Minibinder variants against a zinc finger CGNR domain-containing protein

Target, an Actinomycetes zinc finger CGNR domain-containing protein: MRYGGRVNTGFRPAHRLTDLANLLHEDPEANNERITAVLAVHGEHDTVNEEEAEDLRAAVNRLSTLLAETDENHAAEQLNAILAAHAAPPRLERHDGHPWHLHVEPRGASWSEWLLAASAHALARLLGERGRIAWGKCPGNRCPEGPYFVDDGPGLPRRFCSQACAARERQAALRRRRREAGE

Starting binder, 90 residues: MERFESPADAKAFIAQLRELLPGVDPAVFDEQERLLEQLTSPQAFDMVNTAAEVARRRLGDDVTPEESRQDAANFLAFLRMEAARDAARQ

Computed backbone of the complex, before any changes:
């Protein structure tokens, strides 16, 4: 059973999801200790046992498919389905040293049910606030900081997981134009 | 970031975080350093490095002082948890 979820005032649950998705992209069988460490960086300090880690890996893999979705209607349908199946009536809670925050998971939720509910809620909020899919899977082949990302910043929409990946694509596009023009 | 491979790395490891996380009370970093000095097992080192790599990736997102304080507090709480677990493995 998952316990915690104390501090989450912005789109951190979306970043937590992409960090888990990126861990599993690099290490598909990441053990419970590595998963615990990622959760801890995001303020979730309970440990995860290996049975819970197996369930979390499955949940992350399902959510990674959603992160790669580019059709807004399909994304909204998937988010609605996850929320209908795994979310509960929202509750406001405050823990010592943390601001008020919203819980959307059922009381007593497992780690995987909590992740599905909290992640889907954060992505739904982001979609509603930005009016578009504001996350994605980088098209690059080598993404040390990706491939999954959240586009919650103030600038123009992101297409890549990092500036490094964007720079690589710019150089590849320039090389293609040179071949087409001067070869 | 250089990897954390032994308690002797604690000072250098935390020095990297101090440079990367503005607006954090120095006492938070001092306590993190003290906890790292207590770790003895390869399992603990692997968890520290996993957590640090995730935290490092966030720096490309224009971390604010408030976010830095929260990230440092999260890492401190993680280190307290891991130091206790590592001691229990003894």
């Amino acid at each position: 059973m998952r316990y915690g979820g104390r501090v989450n005032t912005g789109f951190r649950p979306a970043h937590r999801l992409t960090d888990l998705a990126n861990l599993l992209h690099e290490d598909p069988e990441a053990n419970n200790e590595r998963i615990t460490a990622v959760l801890a960086v995001h303020g979730e300090h309970d440990t995860v046992n290996e049975e819970e880690a197996e369930d979390l890996r499955a949940a992350v893999n399902r959510l990674s498919t959603l992160l790669a979705e580019t059709d807004e209607n399909h994304a909204a349908e998937q988010l609605n389905a996850i929320l209908a199946a795994h979310a509960a009536p929202p509750r406001l809670e405050r823990h010592d040293g943390h601001p008020w925050h919203l819980h959307v998971e059922p009381r007593g939720a497992s780690w995987s049910e909590w992740l599905l509910a909290a992640s889907a809620h954060a992505l739904a909020r982001l979609l509603g606030e930005r009016g578009r899919i504001a996350w994605g899977k980088c098209p690059g082949n080598r993404c040390p900081e990706g491939p999954y990302f959240v586009d919650d910043g103030p600038g123009l929409p992101r297409r890549f997981c990092s500036q490094a990946c964007a720079a690589r694509e710019r150089q590849a596009a320039l090389r293609r134009r040179r071949r087409e023009a001067g070869e | 970031m250089e990897r954390f491979e032994s308690p002797a790395d604690a000072k250098a490891f935390i020095a990297q975080l101090r440079e990367l996380l503005p607006g954090v009370d120095p006492a938070v970093f001092d306590e993190q350093e003290r906890l790292l000095e207590q770790l003895t097992s390869p399992q603990a080192f692997d968890m520290v490095n996993t957590a640090a790599e995730v935290a490092r990736r966030r720096l490309g997102d224009d971390v604010t002082p408030e976010e830095s304080r929260q990230d440092a507090a999260n890492f401190l709480a993680f280190l307290r948890m891991e130091a206790a677990r590592d001691a229990a493995r003894q």

The site is a mostly helical surface where the target's nonpolar A37, V38, A40 and V41 lie among charged and polar residues, including D19, E33, R34 and H45. Binder helix 3 meets it through M47, T50 and V54, and helix 4 through D71, N74, A77, F78, M81 and R85. All structures and effects on binding here are computed, not measured.

1. A51→H/R69→L/N74→T scores far below the start. Binder N74 originally hydrogen-bonds to the backbone of target V41, while binder A51 grazes target A37 and V41, and binder R69 has no lasting contact. A shorter, branched threonine may miss that backbone bond, but the mutant cannot be placed reliably, so the cause stays open.

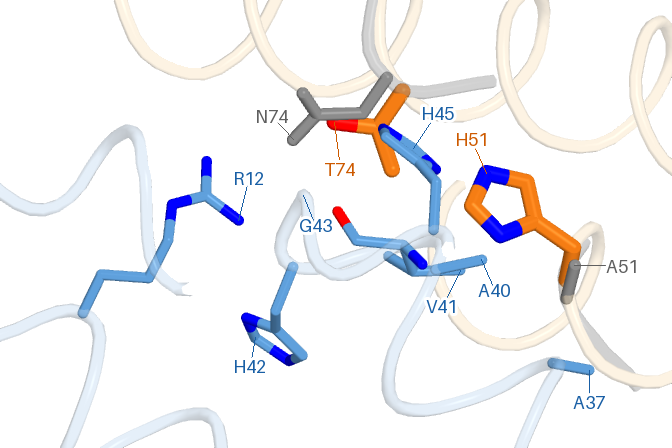
N74→T and A51→H near target A37, V41 and G43, with old side chains gray, new ones orange and target residues blue. In every panel, a dashed line is a polar contact in that particular model; some don't hold up in repeat predictions, and the text doesn't count them.

2. T50→S/Q70→N/F78→S brings a large predicted loss and leaves the binding mode uncertain. In the start, binder T50 rests against target R34 and A37, binder F78 covers target A37 and A40, and binder Q70 is peripheral. Both serines remove nonpolar surface, which plausibly leaves the target's alanines poorly covered.

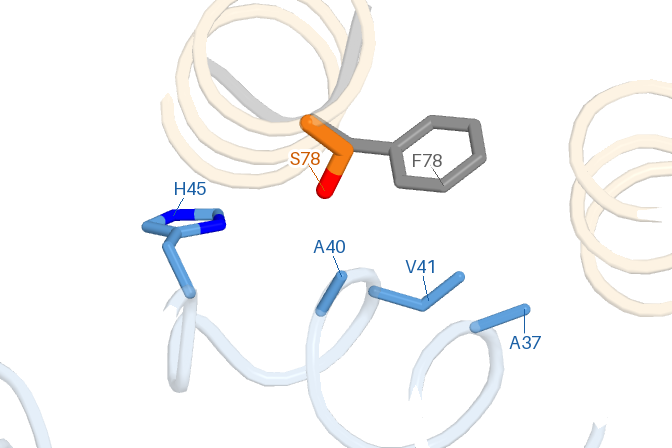
F78→S beside target A37, A40, V41 and H45.

3. T50→D also falls far below the start. Threonine hydrogen-bonds to target R34 and packs against both it and target A37. Aspartate forms a salt bridge with that arginine, but the packing disappears and the binder shifts. The position seems to need threonine's close fit more than a complementary charge.

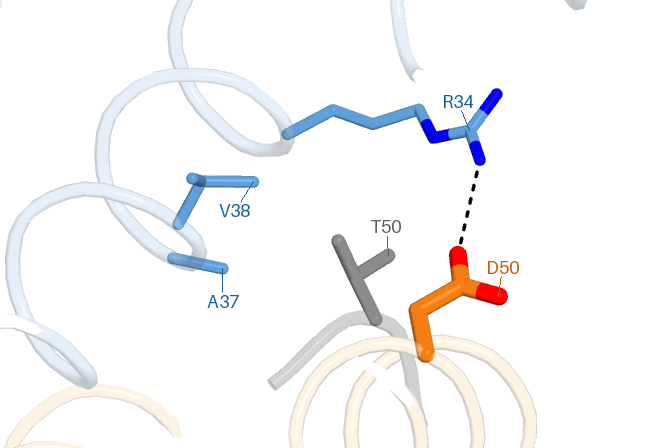
T50→D beside target R34, A37 and V38.

4. A51→F gives a large predicted gain and becomes the best design so far. Where alanine on helix 3 hardly reaches the target, phenylalanine lies against target A40 and V41. The ring probably fills spare room and buries nonpolar surface on the patch that binder F78 also touches.

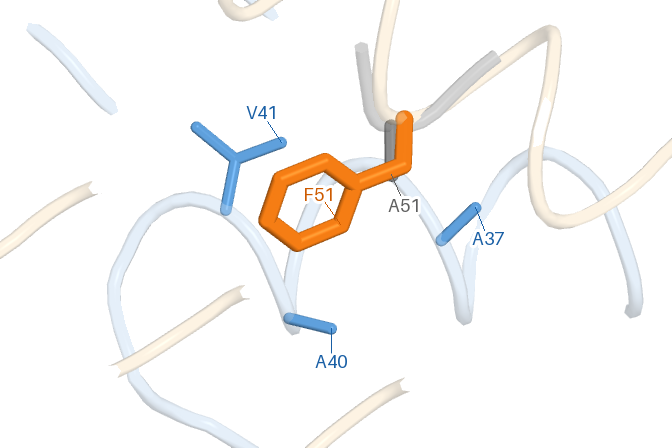
A51→F beside target A37, A40 and V41.

5. R3→G/E53→P/D71→E scores far below the F51 design, with no dependable model of the complex. Beforehand, binder E53 and D71 form salt bridges with target R34 and R12, respectively, and binder loop residue R3 sits against the like-charged target R34. Proline removes a charge and may distort helix 3, though its effect is not isolated.

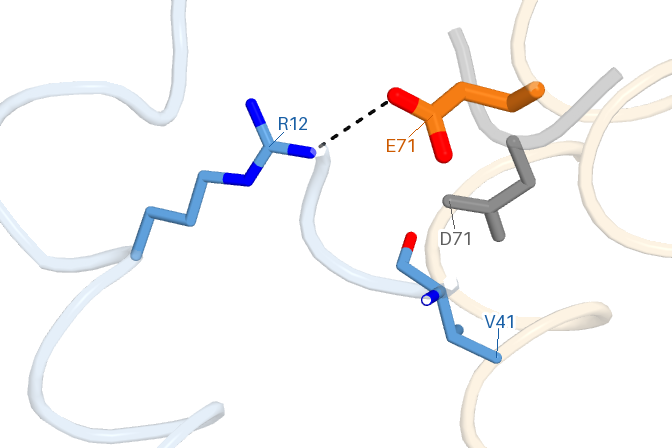
D71→E beside target R12 and V41.

6. A77→E leaves the prediction essentially unchanged and is not kept. Glutamate on helix 4 leans on target H45 as alanine does. A salt bridge appears elsewhere, between binder R89 and target E33, without evident benefit.

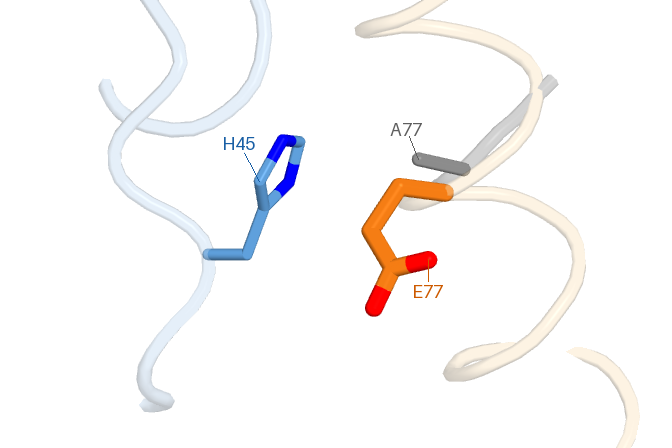
A77→E beside target H45.

7. With R3→D/F51→M/E67→D, the predicted loss is large. Flexible methionine may cover target A40 and V41 less well than the flat ring. However, the binder also reverses a charge beside target R34 and shortens its own peripheral E67, and no trustworthy placement emerges to separate these effects.

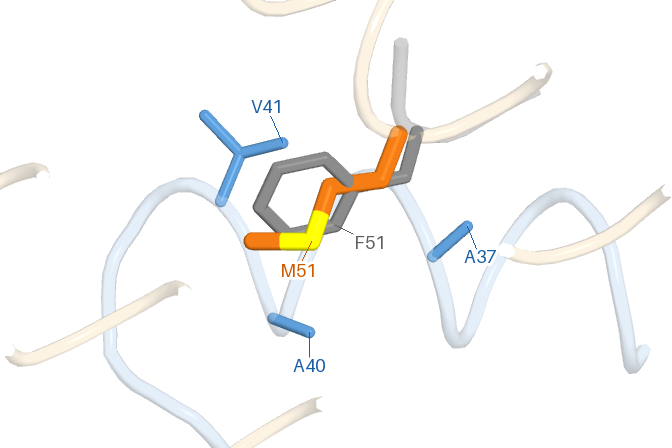
F51→M beside target A37, A40 and V41.

8. Q43→E scores below the best design so far. Glutamine on helix 3 hydrogen-bonds to target E33 and rests against it, whereas glutamate scarcely touches it. Exchanging a hydrogen-bond donor for a negative charge likely introduces repulsion. Binder R57 also loses its bond to the backbone of target P144.

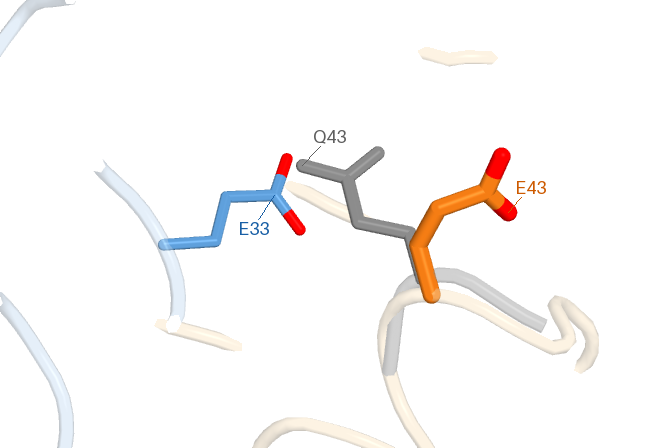
Q43→E beside target E33.

9. T50→Y/F51→W/N74→D produces a large predicted loss, and the new contacts cannot be assigned. Two bulkier neighbors may crowd the target helix from R34 to V41. Aspartate also lacks the amide group with which binder N74 can donate a hydrogen bond to the target backbone.

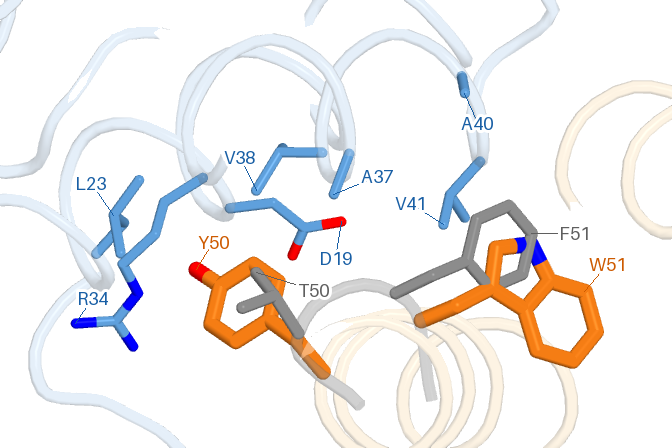
T50→Y and F51→W near target R34, A37, V38, A40 and V41.

10. Q70→E/A77→E/E82→V scores above the F51 design, and all three replacements are carried forward. Binder E77 now hydrogen-bonds to target H45, while binder E70 and V82 make no persistent contact. The binder shifts: its D46 meets target R34, and its R58 leaves the like-charged target R12 and bonds to target H15. Since A77→E alone is neutral in mutant 6, the gain appears to need at least one of the other replacements, perhaps acting through this repositioning.

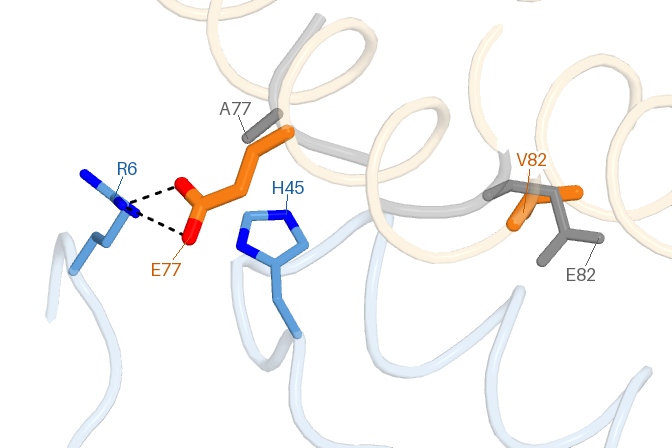
A77→E and E82→V, shown with target R6 and H45.

11. R58→K/E77→W/R85→F lands far below the best design so far. Binder R58 hydrogen-bonds to target H15 and T18 and pairs with target D19; lysine instead lies against target V41 and H42. Tryptophan touches target H45 without the hydrogen bond, and phenylalanine keeps contact with target T47 but gives up the salt bridge to target E33. Losing polar partners at all three positions probably explains the drop.

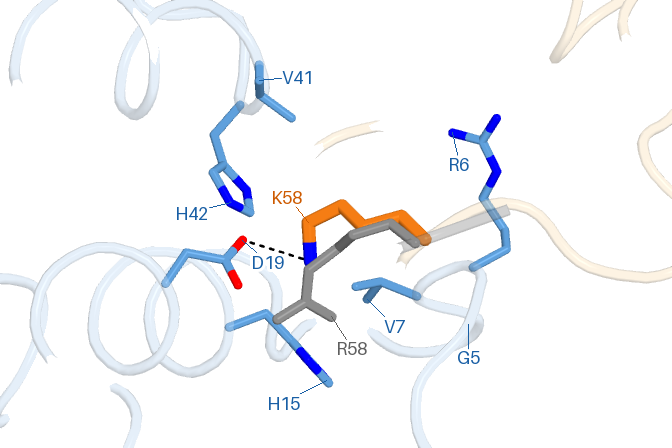
R58→K near target H15, D19, V41 and H42.

12. For T50→S/F51→I/N74→E, the result is a large predicted loss with no reliable binding geometry. In the best design so far, binder N74 bonds to target H45 and the backbone of target A40 and V41. Glutamate is longer and cannot donate side-chain hydrogen bonds, while serine and isoleucine trim the central packing. Any of these could contribute.

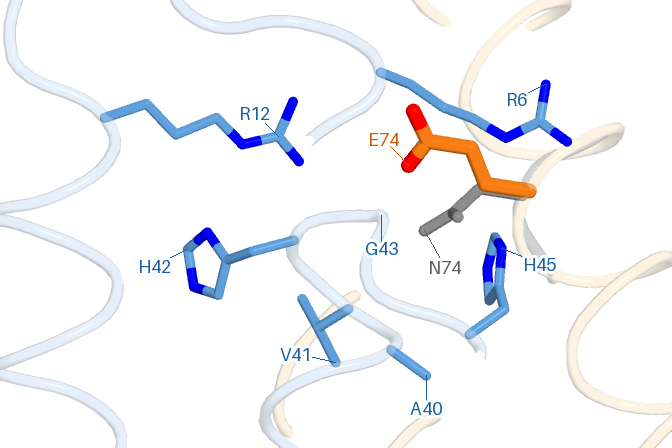
N74→E near target A40, V41, G43 and H45.

13. D46→L/A55→E/R57→K scores level with the best design so far and is set aside. Along helix 3, leucine retains the contact with target R34, glutamate trades packing on target V41 for a salt bridge to target R6, and lysine bonds to the backbone of target P144. The added polar contacts may only repay the cost of shedding water.

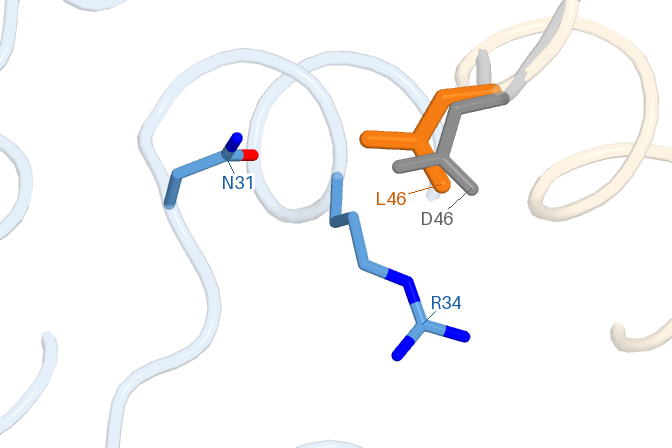
D46→L beside target N31 and R34.

14. R89→E yields neither a predicted gain nor a loss and is not kept. The salt bridge to target E33 disappears, while binder M81 picks up contact with target H45. This charge pair at the end of helix 4 appears dispensable.

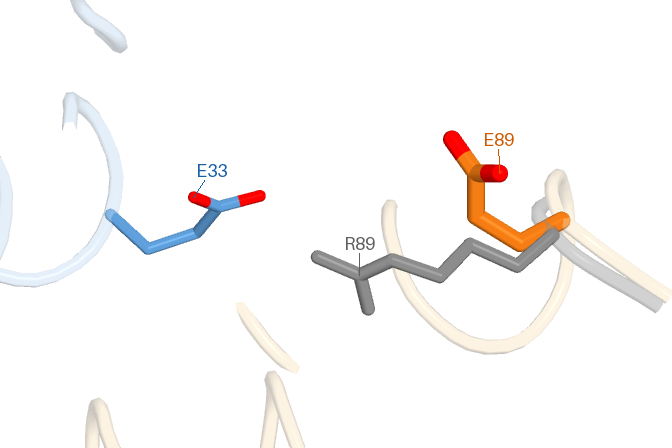
R89→E, shown with target E33.

15. N74→Y/F78→Y/R85→K scores below the best design so far. Binder Y74 lies against target H42, G43 and H45 but lacks asparagine's bonds to the target backbone. Binder Y78 still covers target A37 and A40, and binder K85 keeps the salt bridge to target E33 without arginine's packing. Binder E70 gains salt bridges to target R6 and R12, while binder Q43, D46 and M47 lose packing. The missing backbone bonds and looser fit may outweigh the new charge pairs.

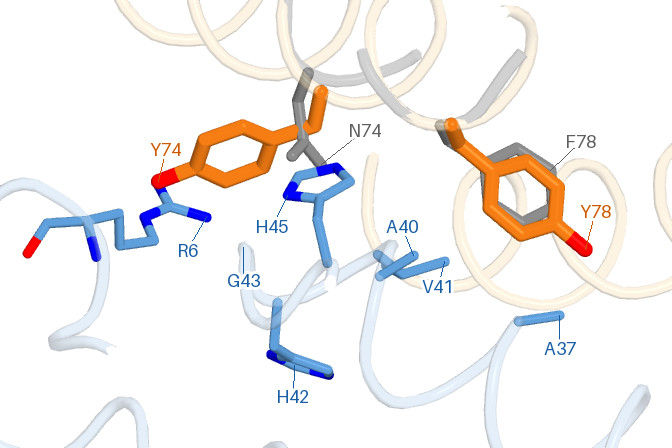
N74→Y and F78→Y near target A37, A40, H42, G43 and H45.

The best design overall is mutant 10, which carries A51→F/Q70→E/A77→E/E82→V. It scores far above the start, and its interface is predicted with confidence.

Final binder: MERFESPADAKAFIAQLRELLPGVDPAVFDEQERLLEQLTSPQAFDMVNTFAEVARRRLGDDVTPEESREDAANFLEFLRMVAARDAARQ

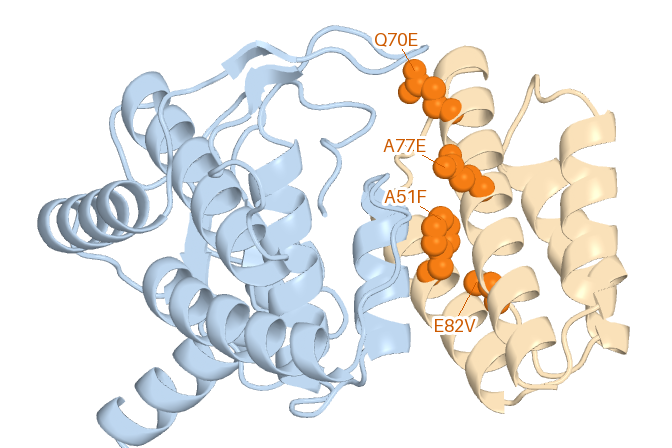
The final complex, with the target pale blue, the binder pale orange and side chains that differ from the start as orange spheres.

The predictions favor a binder that covers target A37, A40 and V41 with closely fitting nonpolar groups. Single replacements support phenylalanine at binder position 51, threonine at 50 against target R34 and A37, and neutral glutamine at 43 beside target E33. Contacts and combined replacements suggest, less directly, keeping binder F78 on the nonpolar patch, N74 for bonds to the target backbone, R58 facing target H15, T18 and D19, and binder R85 facing target E33 and T47. Glutamate at binder position 77 suits target H45, although it brings no predicted gain alone.

The predictions disfavor acidic replacements at binder positions 43 and 50, along with combinations that shrink the central side chains, enlarge 50 and 51 together, replace N74 or put proline in helix 3. An added salt bridge is no dependable substitute for close packing and well-placed hydrogen bonds.